Scientist: How does an antibody grip a surface where acidic side chains, lysines and exposed aromatic rings sit side by side? It has to cover the greasy parts without stranding a charge away from water. Our target is a secretion system C-terminal sorting domain-containing protein from Cytophagales, possibly just one domain of it.

The target sequence is: MTKDELVIFYNEPDEKVYVKVPAGLETHYQLSNLSGKILQEAVHEKALHDFDLSGLPEGIYFVIVNQDDVIRSKKIIRNLD

The starting antibody Fv is: VH: QVQLQESGPGLVKPSETLSLTCTVSGFSVTKYNLHWVRQAPGKGLEWLGVIYRGGRKRYNTPFTSRLTISVDTSKNQFSLKLSSVTAADTAVYYCARMDNSNLAHWGQGTLVTVSS VL: EIVLTQSPDFQSVTPKEKVTITCRASQSVLFFLHWYQQKPDQSPKLLIKHATTLASGIPSRFSGSGSGTDFTLTINSLEAEDAATYYCQQSIGPNLTFGQGTKLEIK

Colleague: Every structure and outcome here is computed, and none comes from a laboratory measurement. Numbering is sequential along each chain, with no antibody scheme applied.

In the starting model, the light chain covers target V7, F9, Y18, K20 and L48 on the strands. The heavy chain meets a short helix carrying target P13 and D14, along with nearby E15, K16, Y18 and D52.

Scientist: What does heavy-chain Y52->I do?

Colleague: It is predicted to be harmless, without any gain. This CDR-H2 tyrosine rests against target P13 and E15, while isoleucine reaches only E15. Heavy-chain N33 loses its hydrogen bond to the target backbone and CDR-H3 loosens around target Y18, but heavy-chain S101 gains bonds to target N11 and D14. These shifts may cancel. The start remains the parent sequence, the best so far, on which the next step builds.

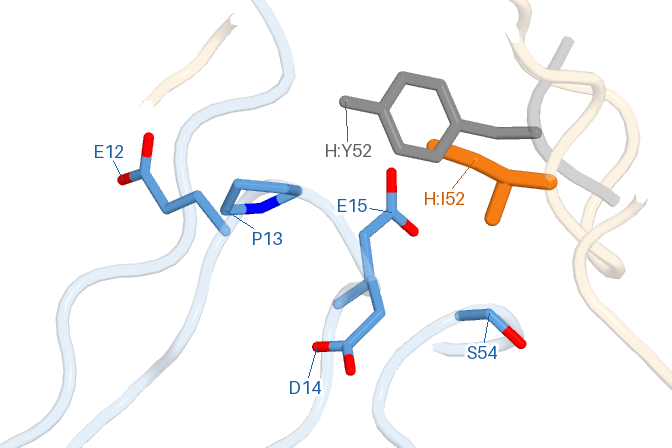
Heavy-chain Y52->I is shown with the old side chain gray, the new one orange, and target residues including P13 and E15 blue. Throughout, dashed lines are the polar contacts of just the one model drawn; the text follows the consensus of the predictions, so the two can differ.

Scientist: And heavy-chain Y52->F + light-chain F31->I + light-chain P94->A?

Colleague: Computed binding goes down sharply. The variant has no reliable placement, so only the old contacts offer clues. Light-chain F31 in CDR-L1 spans target V7, Y18, K20 and L48, a patch that isoleucine may cover poorly. But heavy-chain Y52 also loses its hydroxyl, and light-chain P94, which grazes target E12 and P13, loses its rigid ring, so the cause is unresolved.

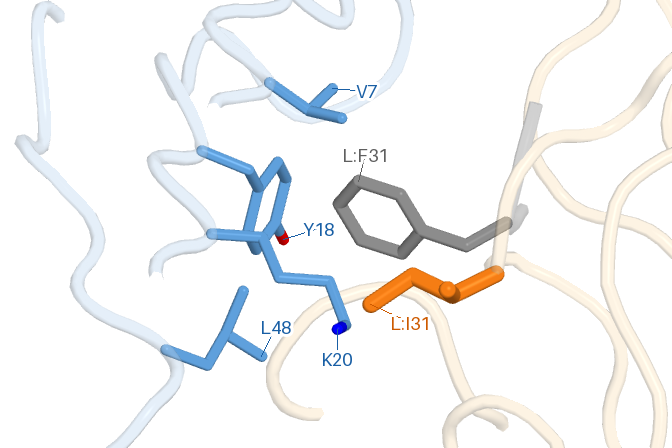
Light-chain F31->I is shown with target V7, Y18, K20 and L48.

Scientist: What about heavy-chain R56->W + light-chain F32->L + light-chain I92->T?

Colleague: That ranks far worse, and its bound arrangement is uncertain. In the parent sequence, heavy-chain R56 pairs with target E15, light-chain F32 lies against target F9, N11 and Y18, and light-chain I92 touches target F9. Removing a positive charge while shrinking the hydrophobic cover over those rings could be costly on both fronts.

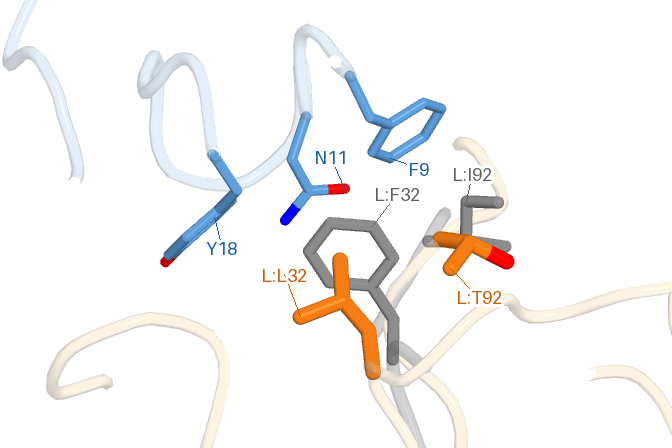
Light-chain F32->L + I92->T appears beside target F9, N11 and Y18.

Scientist: How does heavy-chain R53->Y + heavy-chain R56->G + light-chain G93->K fare?

Colleague: It is a much poorer predicted binder, with no dependable model of the complex. The CDR-H2 arginines form salt bridges, R53 to target D52 and R56 to target E15, that neither replacement can make. Lysine also adds bulk where light-chain G93 skims target P13. Either lost charge or crowding might be responsible.

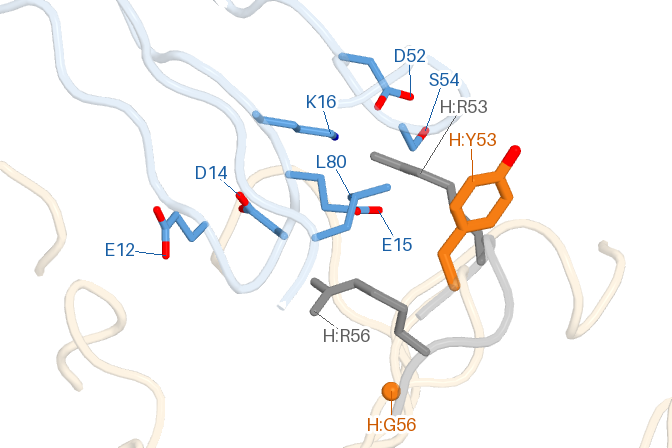
Heavy-chain R53->Y + R56->G is drawn with target residues including E15, K16, D52 and S54.

Scientist: What happens with light-chain P94->F?

Colleague: The modelled interface improves. Where proline only brushes target E12 and P13, phenylalanine settles against both, probably giving CDR-L3 a broader hold on the helix. Heavy-chain S101 also gains hydrogen bonds to target N11, D14 and Y18. Some heavy-chain packing and the bridge from heavy-chain R56 to target E15 are lost, but this variant becomes the parent sequence.

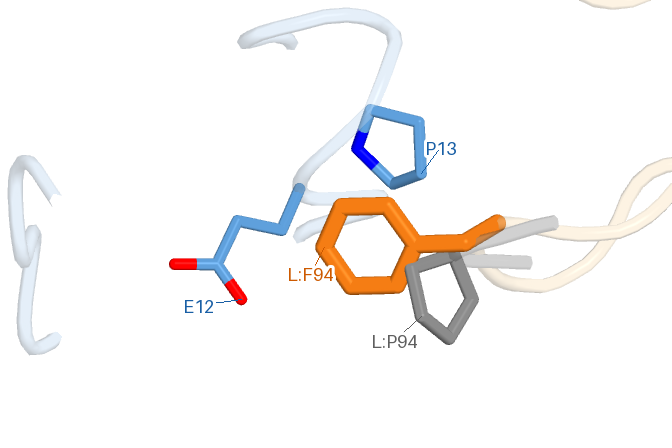
Light-chain P94->F is shown beside target E12 and P13.

Scientist: And heavy-chain G54->D + light-chain I92->V + light-chain F94->P?

Colleague: This step is predicted to be very harmful, and no trustworthy complex emerges. It removes the new ring from target E12 and P13 and shortens the side chain on target F9. Heavy-chain G54 has no stable contact, though aspartate there might disturb a loop facing acidic residues. The reversal plausibly explains part of the loss.

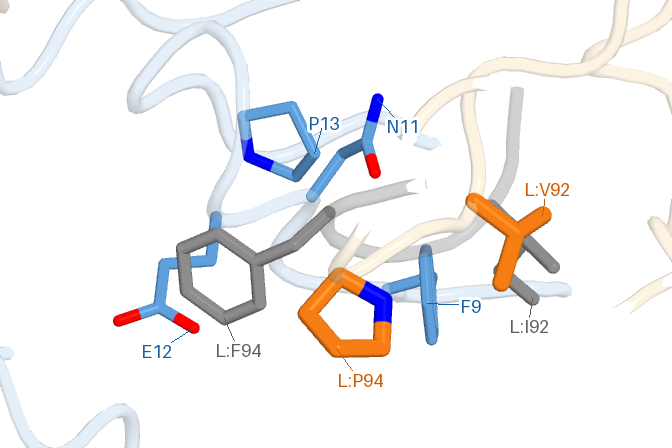
Light-chain I92->V + F94->P appears with target F9, N11, E12 and P13.

Scientist: What comes of heavy-chain N100->S + heavy-chain S101->A + light-chain F94->L?

Colleague: The modelled interface deteriorates. In CDR-H3, position 100 trades a hydrogen bond to target K16 and contact with Y18 for a bond to D50. Alanine at 101 touches target Y18 but lacks the hydroxyl that bonds to N11, D14 and Y18. The light-chain leucine keeps target P13 and loses E12. The missing hydroxyl is a likely contributor, though this step doesn't isolate it.

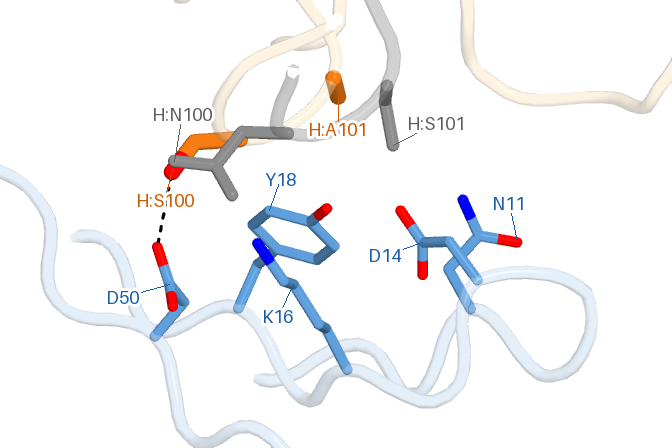
Heavy-chain N100->S + S101->A is shown among target N11, D14, K16, Y18 and D50.

Scientist: How about heavy-chain S101->W + light-chain L30->F + light-chain F94->S?

Colleague: Computed binding drops steeply, leaving the new contacts unknown. Tryptophan may be too large for the polar niche of heavy-chain S101. The light-chain changes also enlarge a side chain on target F9 and take the ring off target E12 and P13, so the blame may be shared.

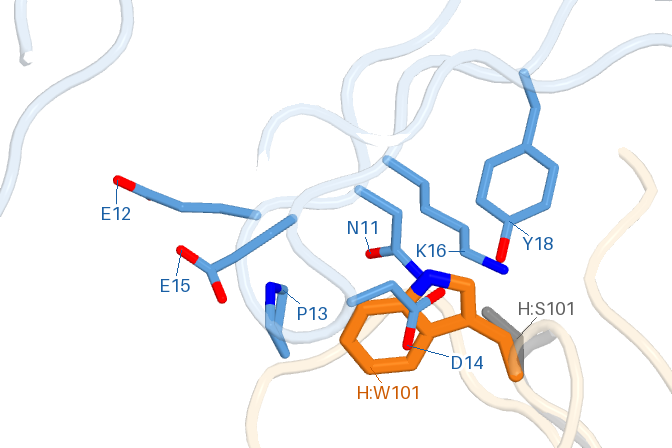
Heavy-chain S101->W is overlaid on the parent sequence's pose, near target residues including N11, D14 and Y18.

Scientist: And heavy-chain Y52->R + light-chain I92->V + light-chain F94->L?

Colleague: It ranks about level, so the parent sequence stays. Arginine gives up target P13, lies along E15 and forms a salt bridge with D81. Valine still covers target F9, while leucine holds E12 without P13. New charge pairing, including a restored bridge from heavy-chain R56 to target E15, may offset the thinner packing.

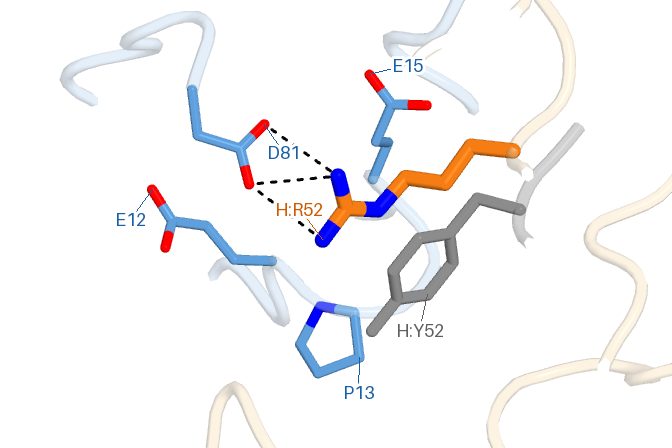
Heavy-chain Y52->R is drawn with target E12, P13, E15 and D81.

Scientist: What does heavy-chain Y52->K + heavy-chain N100->K + light-chain I92->V give?

Colleague: A better predicted binder, which becomes the parent sequence. Heavy-chain K100 exchanges asparagine's contacts with target K16 and Y18 for a salt bridge to D50, despite the like charge of K16 nearby. Heavy-chain K52 only skirts target E12, P13 and E15, valine keeps target F9, and heavy-chain R56 regains target E15. Extra positive charge probably suits these acids, but no single change can take the credit.

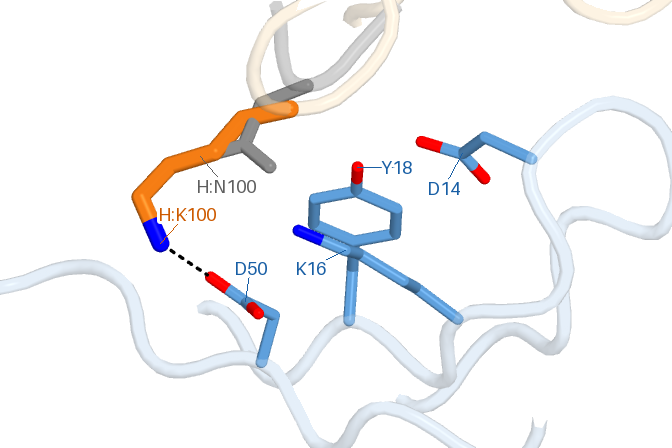
Heavy-chain N100->K appears with target D14, K16, Y18 and D50.

Scientist: What about heavy-chain N33->H + heavy-chain R53->K + light-chain L30->E?

Colleague: Computed binding goes up, and all three changes enter the parent sequence. In CDR-H1, histidine moves the hydrogen bond from the backbone of target P13 to that of D14, and leans on D14 too. Heavy-chain K53 keeps target D52 and S54, shedding arginine's bond to the D14 backbone and its close approach to positive K16. Light-chain E30 still touches target F9. Meanwhile heavy-chain K52 pairs with target E15, and heavy-chain M98 and K100 gain packing. A closer fit with less repulsion is a plausible joint explanation.

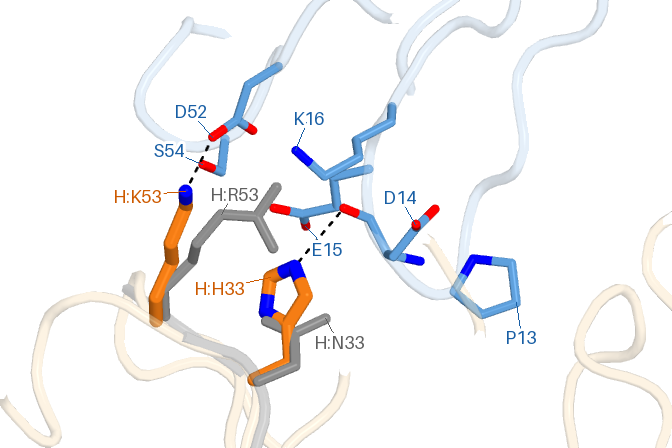
Heavy-chain N33->H + R53->K is shown with target residues including P13, D14, K16 and D52.

Scientist: And heavy-chain A104->G?

Colleague: Predicted binding is essentially unchanged. Neither residue at this CDR-H3 position makes lasting contact with the target, which may be why the methyl group is dispensable. The parent sequence keeps alanine.

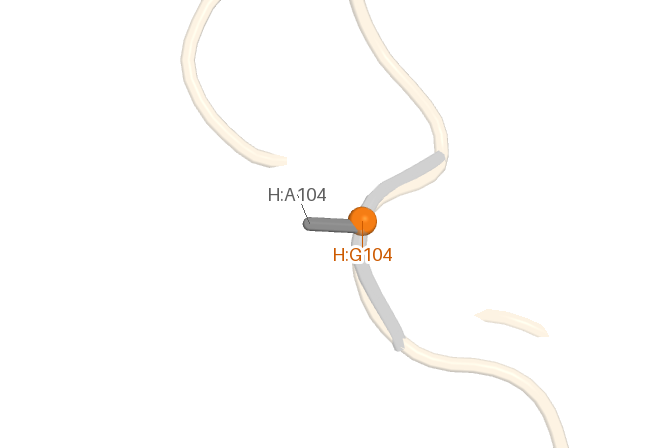
Heavy-chain A104->G is shown with no target residue near enough to draw.

Scientist: What does heavy-chain K53->N do?

Colleague: It ranks about the same and isn't carried forward. Asparagine retains the hydrogen bond to target S54 but loses the packing there and the salt bridge to target D52. That bridge seems optional in this setting, perhaps because water competes well for the charges.

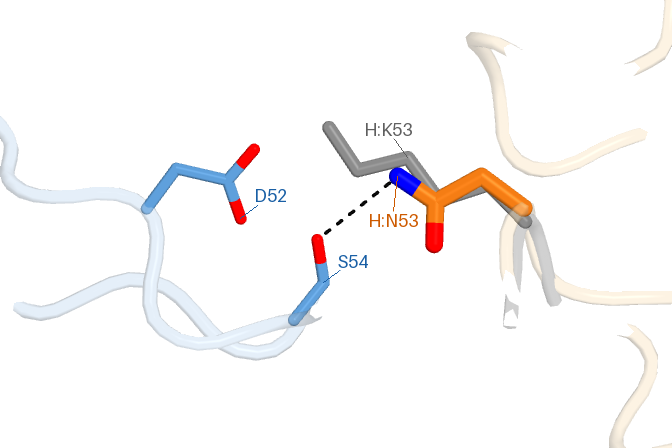
Heavy-chain K53->N appears beside target D52 and S54.

Scientist: How does light-chain T52->D fare?

Colleague: Computed binding holds steady, and threonine stays. This CDR-L2 position goes from no regular contact to a salt bridge with target K20, while heavy-chain R56 loses its bridge to target E15. The effects may balance, or both may be small.

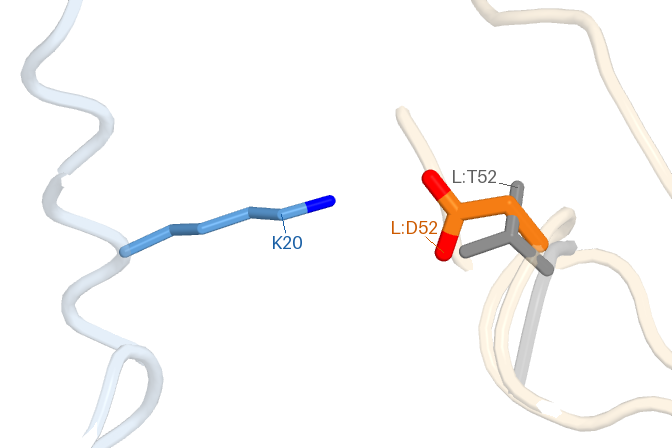
Light-chain T52->D is drawn with target K20.

Scientist: And heavy-chain S101->N?

Colleague: That change is predicted to be harmful. Its backbone still bonds to target D14 and Y18, but its side chain bonds only to N11, whereas serine also reaches D14 and Y18. Heavy-chain R58 loses target D81, and light-chain F31 loses target Y18. Since the change is made alone, it suggests that a compact hydroxyl fits here better than a longer amide.

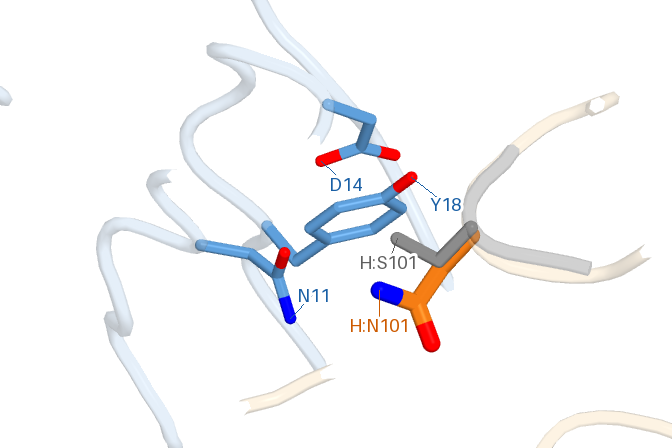
Heavy-chain S101->N is shown with target N11, D14 and Y18.

Scientist: What happens with heavy-chain R58->Y + light-chain T53->E + light-chain A55->E?

Colleague: The modelled interface deteriorates greatly. Heavy-chain R58 in CDR-H2 bridges target E12 and D81, whereas tyrosine finds no steady partner, and heavy-chain K52 loses target E12 too. Neither CDR-L2 position engages the target beforehand, and afterwards light-chain E53 merely grazes target L48. The lost bridges may matter, as may adding negative charge against an acidic target.

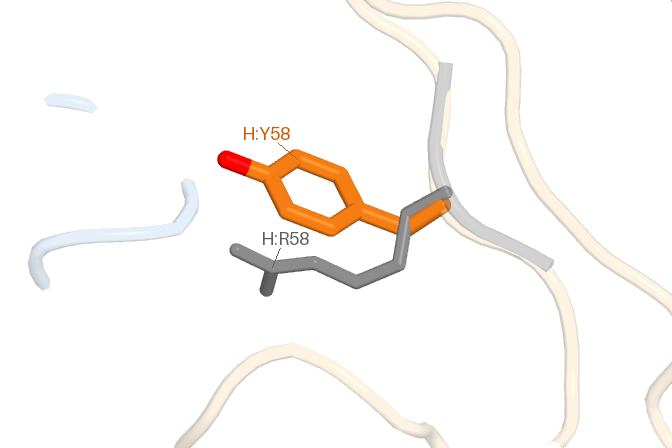
Heavy-chain R58->Y is shown with the old binder overlaid on the new pose and no target residue within drawing range.

Scientist: And light-chain F31->E?

Colleague: It ranks far worse, with no convincing bound arrangement. Phenylalanine covers target V7, Y18, K20 and L48. Glutamate could in principle pair with that lysine, but the patch is largely nonpolar and probably needs the ring's broad surface.

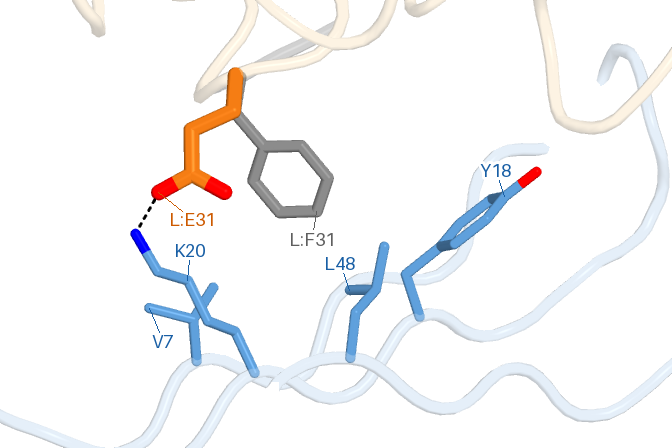
Light-chain F31->E appears with target V7, Y18, K20 and L48.

Scientist: Which design comes out best overall?

Colleague: The one carrying heavy-chain N33->H + Y52->K + R53->K + N100->K and light-chain L30->E + I92->V + P94->F. It ranks far better than the start, and its interface is predicted with confidence.

Its sequence is: VH: QVQLQESGPGLVKPSETLSLTCTVSGFSVTKYHLHWVRQAPGKGLEWLGVIKKGGRKRYNTPFTSRLTISVDTSKNQFSLKLSSVTAADTAVYYCARMDKSNLAHWGQGTLVTVSS VL: EIVLTQSPDFQSVTPKEKVTITCRASQSVEFFLHWYQQKPDQSPKLLIKHATTLASGIPSRFSGSGSGTDFTLTINSLEAEDAATYYCQQSVGFNLTFGQGTKLEIK

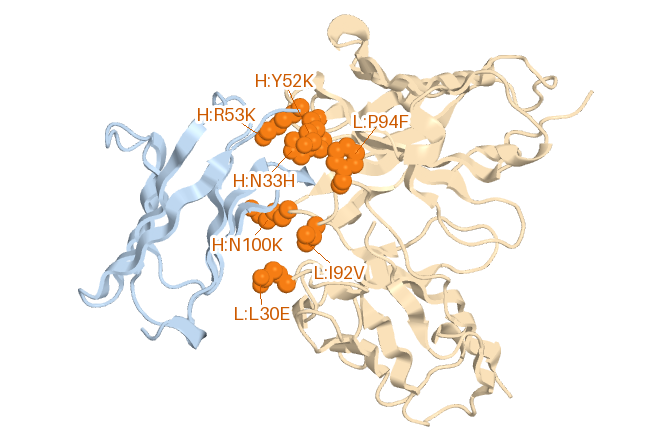
The whole final complex shows the target in pale blue, the binder in pale orange, and side chains that differ from the start as orange spheres.

Scientist: So what does this target want from a binder?

Colleague: The predictions favor hydrophobic cover from the light chain: an aromatic F31 over target V7, Y18, K20 and L48, and F94 by the helix. Light-chain F32 and either valine or isoleucine at 92 cover target F9, though neither position is tested alone. In the middle they favor the small hydroxyl of heavy-chain S101, bonded to target N11, D14 and Y18, with heavy-chain H33 and M98 against target D14.

Around that, they favor positive heavy-chain side chains facing acids: K52 at target E12 and E15, R56 at target E15, R58 at target E12 and D81, and K100 at target D50. That support comes from combined changes, and an individual bridge, such as one to target D52 or K20, may add little. They disfavor an acid at light-chain 31, a larger residue at heavy-chain 101, and combinations that strip arginines from heavy-chain 56 or 58.